The target is the probable gluconokinase of Xenopus tropicalis.

Target sequence: MIIVIMGVSGSGKTVVGSQLAKKLGWNFYDADDYHPLENKEKMSQGTPLNDQDRHPWLCELHEIMMREKALGQHVVLACSALKRAYRSTLLTGSTPHWPENYQENDDLSSDTLFVHLHGSLEILSRRLLERKGHFMPRTLLDSQIDTLEPPSAPERFIAIDVDKDISVIVSEIEGEVDRKMMLVKSAQKD

Starting minibinder sequence: SPLERWIRDFKSALRQVSAQLRQAEREGASEGEIAELRRRVALLRGLIAHRRRRLAEERRRAAQ

Modelled complex:
């Protein structure tokens, strides 16, 4: 199973994701660790990334998740995943590299739950300004909000308001994971 | 080098899953469990082949 903690800067993706992974005993990945240098330089200058900048990065994350699936591992990924197209690339990757016998269930669609951490601009702005040892230009927050396409049906997602304690957020997500894992155990009876 | 690291990690995963498949076959695991492990092996082999093609392409571009 893969949990993608998504949202704009200031939503708490890394803190929520790392605490959740620790509670579950799951592997944790922060998508920002996997940006090529060119992307990191753009972000440090306050320049927004475009879709061309993101595509190879999203494909790399997809391949990491496919490896973890092949190992039978469960994963928490912290990733902004702001557009439906980005979420689709995380699930399916680069289509032309798949085997001829590609089947619909060979991507990550049935394995993945998106968790959208959302909040008001006021809350997100305040949290961004209060973060110790981390610098993020306000122009990147504004760009991310403009880019955001909230997940919607038929995507597999839950939405969680961040105006509450991190421990409450993590417990809510853990409850959803327990339900999903119970369904997987029932389906394995044959 | 990052692509080389990726290939090493995927080969390690392939060895691990292949060993799990051999153990499941020896222990007489269910047909569904064996089929799932075979799918994982095939997936890892496909990913390694793709990464090898990308590495070879990048080396050709760097030589030009």
């Amino acid at each position: 199973m893969i949990i993608v903690i998504m949202g704009v800067s200031g939503s708490g993706k890394t803190v929520v994701g790392s605490q959740l992974a620790k509670k579950l005993g799951w592997n944790f990945y922060d998508a920002d660790d996997y940006h090529p240098l060119e992307n990191k330089e753009k972000m440090s200058q306050g320049t927004p990334l475009n879709d061309q900048d993101r595509h190879p990065w999203l494909c790399e994350l997809h391949e990491i998740m496919m490896r973890e699936k092949a190992l039978g591992q469960h994963v928490v990924l912290a990733c902004s995943a702001l557009k439906r197209a980005y979420r689709s690339t995380l699930l399916t990757g680069s289509t032309p590299h798949w085997p001829e016998n590609y089947q619909e269930n060979d991507d990550l669609s049935s394995d993945t739950l998106f968790v959208h951490l959302h909040g008001s601009l006021e809350i997100l702005s305040r949290r961004l300004l209060e973060r110790k040892g981390h610098f993020m230009p306000r122009t990147l927050l504004d760009s991310q909000i403009d880019t955001l396409e909230p997940p919607s049906a038929p995507e597999r997602f839950i939405a969680i308001d961040v105006d509450k304690d991190i421990s409450v957020i993590v417990s809510e997500i853990e409850g959803e994971v327990d339900r999903k894992m119970m369904l997987v155990k029932s389906a394995q009876k044959d | 080098s990052p692509l080389e690291r990726w290939i090493r990690d995927f080969k390690s995963a392939l060895r691990q899953v292949s060993a799990q498949l051999r153990q499941a076959e020896r222990e007489g695991a269910s047909e569904g469990e064996i089929a799932e492990l075979r799918r994982r092996v095939a997936l890892l082999r496909g990913l390694i082949a793709h990464r090898r093609r990308r590495l070879a392409e990048e080396r050709r571009r760097a030589a030009q």

All structures and outcomes here are computed predictions, and none has been checked by experiment.

## Variant 1

With the starting binder as the template, what does D9→Y/F10→E do? Predicted affinity is lower, and no reliable pose emerges. In the template's first helix, D9 forms a salt bridge with target R67, while F10 lies against target E63 and R67. Losing the bridge or putting an acid beside E63 could each hurt, but the pair cannot separate them.

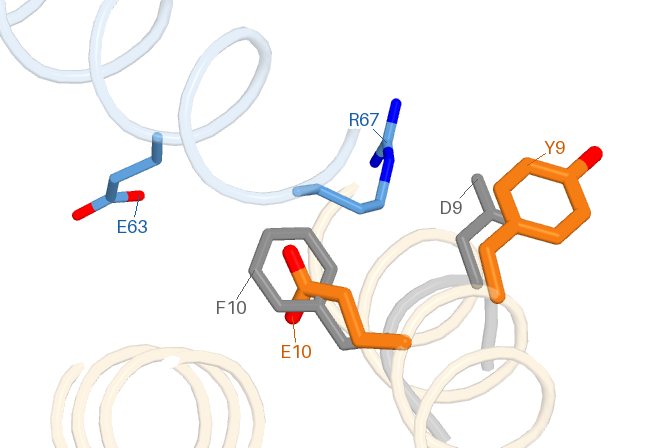
D9→Y/F10→E near target E63 and R67, with old side chains gray, new ones orange and target residues blue. Dashes in these pictures mark polar contacts in a single prediction; the text follows the consensus of the predictions, so the two can differ.

## Variant 2

How does R40→K/R51→L fare in the binder's second helix? It lowers predicted affinity. R40 rests on target A70, and R51 pairs with the target acids E60 and E63. Leucine cannot make those salt bridges, but with two changes and no dependable pose, the cause stays open.

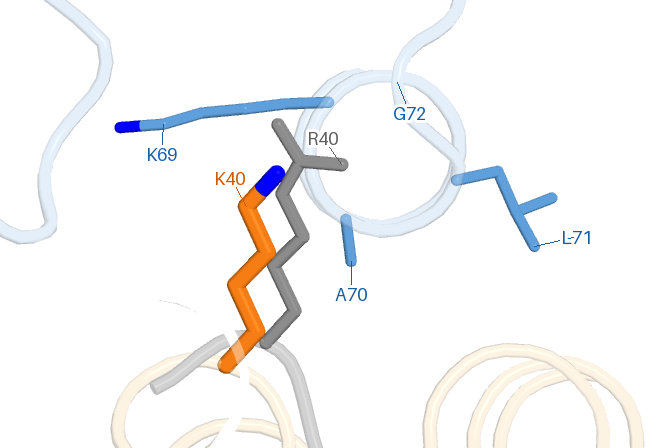
R40→K with target K69, A70, L71 and G72.

## Variant 3

What follows from W6→A in the first helix? Predicted affinity is higher, and this becomes the template. The tryptophan leaned on target Y34 and E60, whereas alanine touches target E63. The binder shifts, giving up some packing while its R5 gains a salt bridge to target E60 and its F10 reaches target M66. Removing the bulky ring may let the helix settle more favorably.

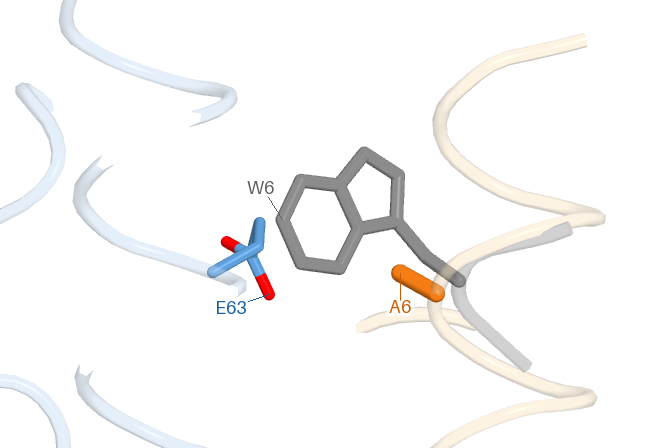
W6→A beside target E63, with the old binder laid onto the new pose.

## Variant 4

What happens with R5→E/A13→V? Predicted affinity is much lower, and the binder cannot be placed with confidence. R5 pairs with target E60, and A13 sits against target L71. Glutamate might repel E60, and branched valine might crowd L71 or weaken the helix. Either could be responsible.

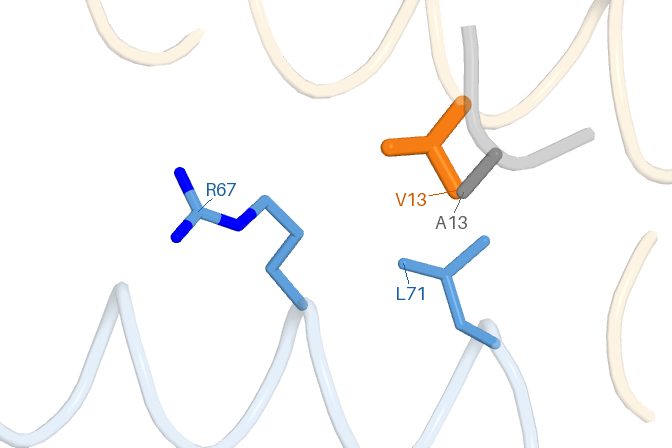
A13→V near target R67 and L71.

## Variant 5

What does F10→Y do on its own? It gives much higher predicted affinity and is carried forward. Phenylalanine packed against target M66 and R67. Tyrosine keeps both contacts, also lies against target E63, and hydrogen-bonds to that residue's side chain and backbone. The site apparently suits an aromatic ring with a polar tip.

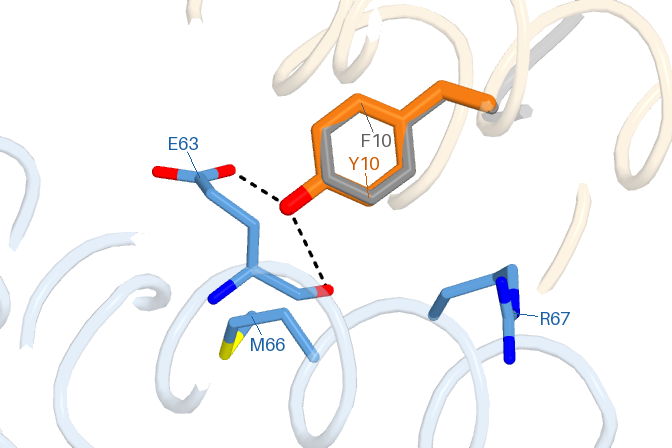
F10→Y with target E63, M66 and R67.

## Variant 6

How does the template respond to R40→N? Predicted affinity is far lower. Arginine extends across target A70, L71 and G72, where a helix ends. Asparagine hydrogen-bonds to the A70 backbone but reaches neither of the others, and the pose shifts. The new bond seems a poor exchange for the long side chain's coverage.

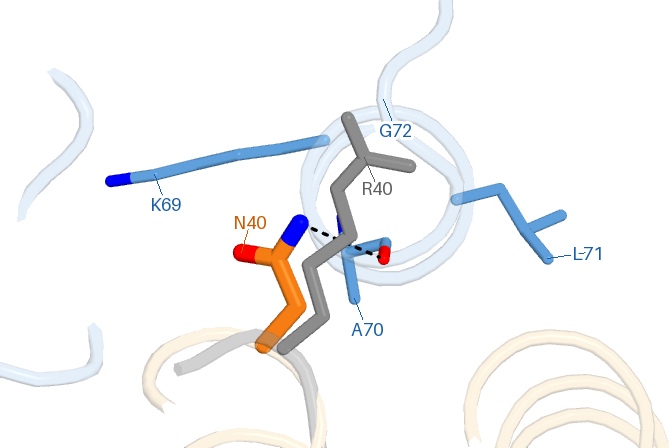
R40→N beside target K69, A70, L71 and G72.

## Variant 7

What comes of R51→K/R61→N? The result is much lower predicted affinity. R51 bridges to target E63 and D106, but lysine holds only E63. The binder moves, losing the R5 salt bridge to target E60 and a Y10 hydrogen bond to E63. Binder position 61 makes no lasting contact with either side chain, so suspicion falls on position 51, though it is not isolated here.

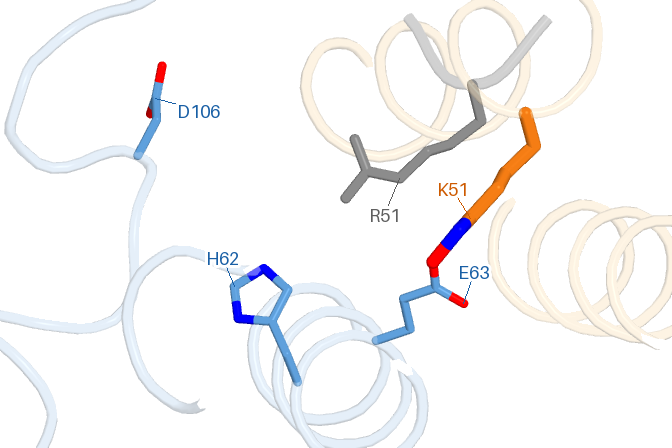
R51→K near target H62, E63 and D106.

## Variant 8

Does L44→A make a difference? Predicted affinity is about the same, so the template stays. Leucine packs against target A70, which alanine only grazes, and binder R54 picks up a hydrogen bond to target S94. The leucine's bulk appears dispensable.

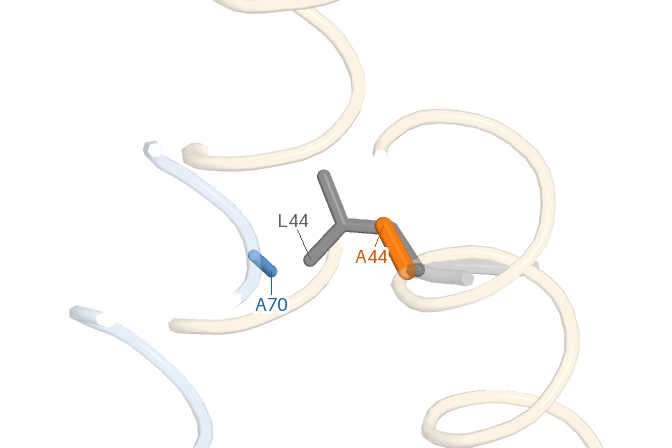
L44→A next to target A70.

## Variant 9

What about L44→A/H50→S? Predicted affinity is higher, and both changes enter the template. A44 again just brushes target A70. H50 lay against target N101 and Q103, hydrogen-bonding to the N101 backbone, while serine bonds to target E104 instead. Binder R53 now packs against target Y102 and binder R54 pairs with target D106, although a few packing contacts disappear elsewhere.

Since L44→A alone was neutral, H50→S probably supplies the gain, at least alongside A44. The smaller residue may give the nearby arginines better access to this target loop.

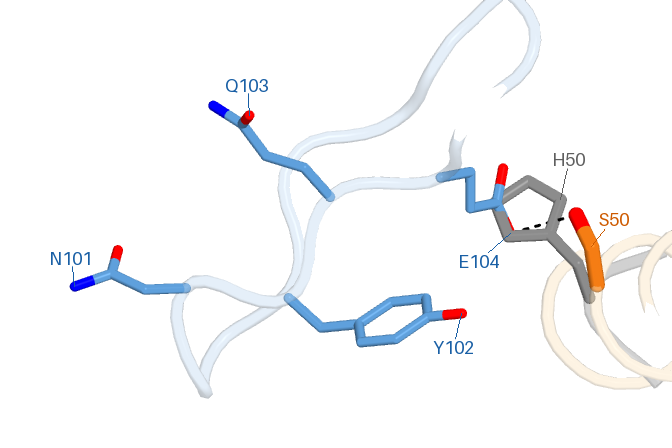
H50→S with target N101, Y102, Q103 and E104.

## Variant 10

What is the effect of R40→Y? Predicted affinity is sharply lower. Arginine lies on target A70 and G72, but the variant adopts a different pose, with tyrosine against target M136. This suggests that the ring cannot stand in for arginine at the original site.

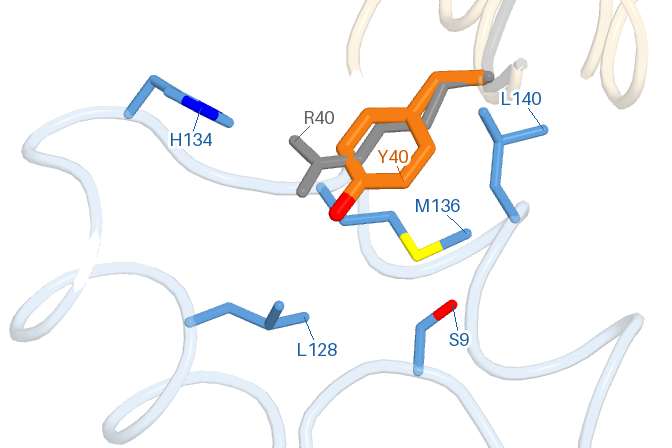
R40→Y with target S9, L128, H134, M136 and L140, the old binder laid onto the new pose.

## Variant 11

How does R40→V compare with the template? It too has far lower predicted affinity, and no trustworthy pose. Valine is uncharged and probably too short to span target A70 and G72. Together with asparagine and tyrosine, it suggests a need for arginine's flexible reach, its charge, or both.

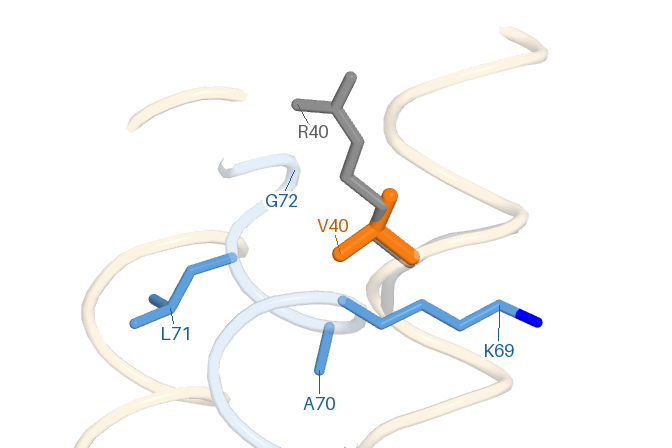
R40→V near target K69, A70, L71 and G72, with the variant laid onto the earlier design's pose.

## Variant 12

What does R53→Q bring? Predicted affinity is essentially unchanged, and the template keeps its arginine. R53 packs against target W98 and Y102, hydrogen-bonds to Y102 and forms a salt bridge with target E104. Glutamine makes no persistent contact. The contacts do not explain why this loss costs so little.

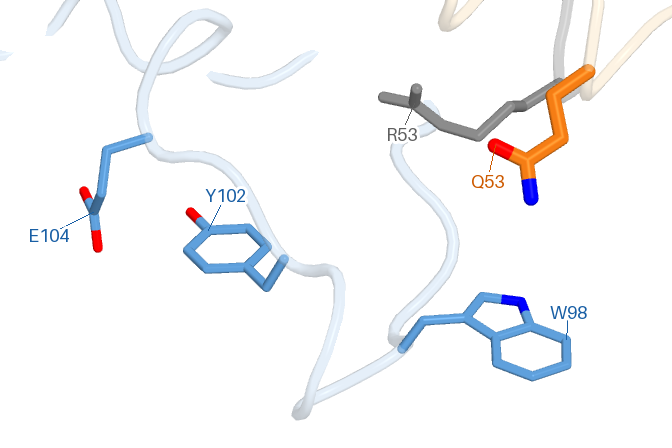
R53→Q beside target W98, Y102 and E104.

## Variant 13

Where does L43→D lead? Predicted affinity ends up much lower. Leucine in the second helix covers target K69 and A70, while aspartate holds no steady contact, even with that lysine nearby. The patch seems to call for nonpolar packing, which a short, charged side chain cannot supply.

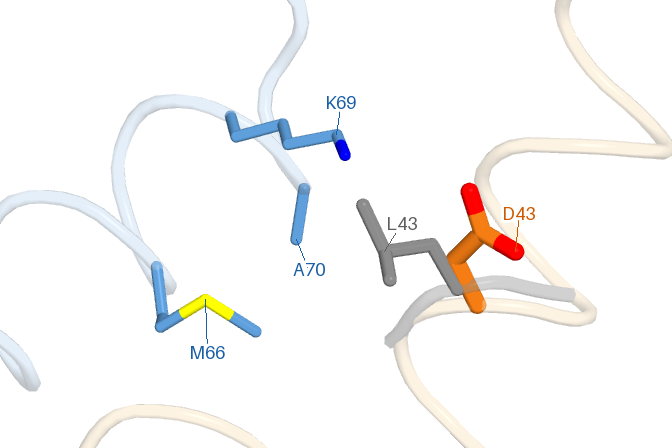
L43→D with target M66, K69 and A70.

## Variant 14

What happens with R51→N alone? Far lower predicted affinity follows. Arginine's salt bridges to target E63 and D106 give way to a glancing contact with E63. The pose shifts, and binder R54 trades D106 for E63. As lysine also hinted, spanning both acids seems to require arginine's long side chain and broad charged tip.

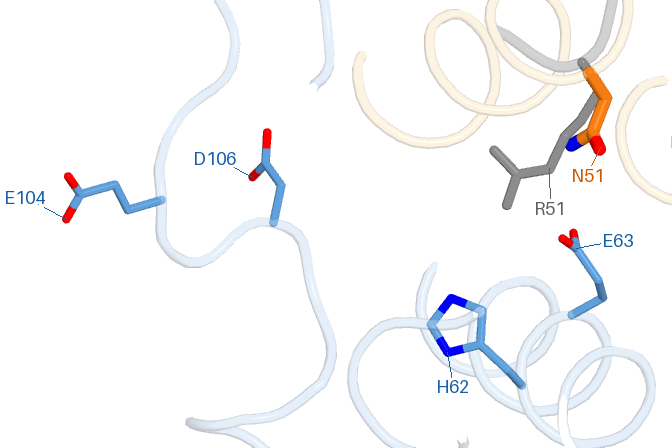
R51→N near target H62, E63, E104 and D106.

## Variant 15

How does D9→G fare? Predicted affinity barely moves, and the change is not kept. The salt bridge to target R67 dwindles to a faint touch. Binder A6 regains target E63, while binder R53 loses its packing on target Y102. The bridge appears optional here, so its loss alone may not explain variant 1.

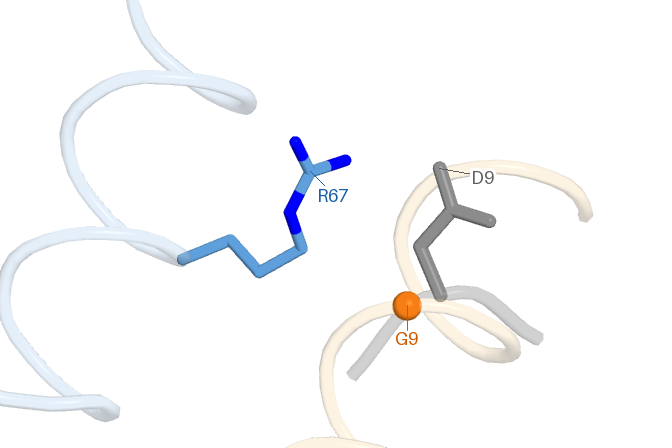
D9→G next to target R67.

## What the target favors

The best design is variant 9, carrying W6→A/F10→Y/L44→A/H50→S, with much higher predicted affinity than the start and a confidently modelled interface.

Final sequence: SPLERAIRDYKSALRQVSAQLRQAEREGASEGEIAELRRRVALARGLIASRRRRLAEERRRAAQ

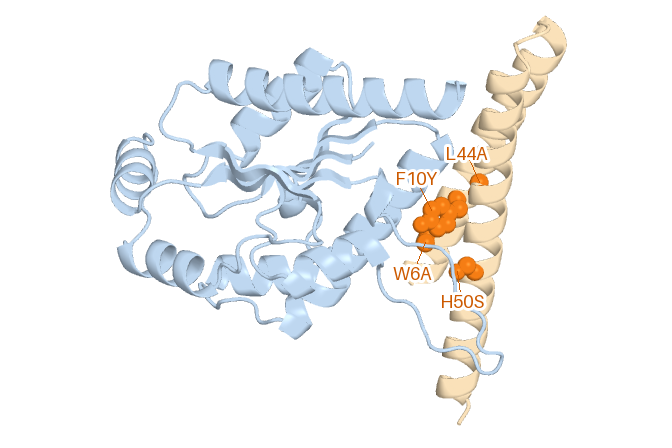
The final complex, with the target pale blue, the binder pale orange and side chains that differ from the start as orange spheres.

The predictions favor two binder helices set against the target helix spanning E60 to L71 and the neighboring loop. Four binder positions stand out. Position 10 favors tyrosine, which packs on target M66 and R67 and hydrogen-bonds to target E63. Position 40 favors arginine across target A70 and G72, position 43 a nonpolar leucine on target K69 and A70, and position 51 arginine between target E63 and D106.

Small side chains are favored at binder position 6 and probably 50, where serine bonds to target E104. Binder R5 and R54 add salt bridges to target acids, though neither was changed alone. Binder positions 9, 44 and 53 each tolerate losing their main contacts.

The predictions argue against tryptophan at binder position 6, asparagine, tyrosine or valine at 40, aspartate at 43, and shortening the arginine at 51. Glutamate at 5 or 10 is also suspect, although each was tried only alongside another change.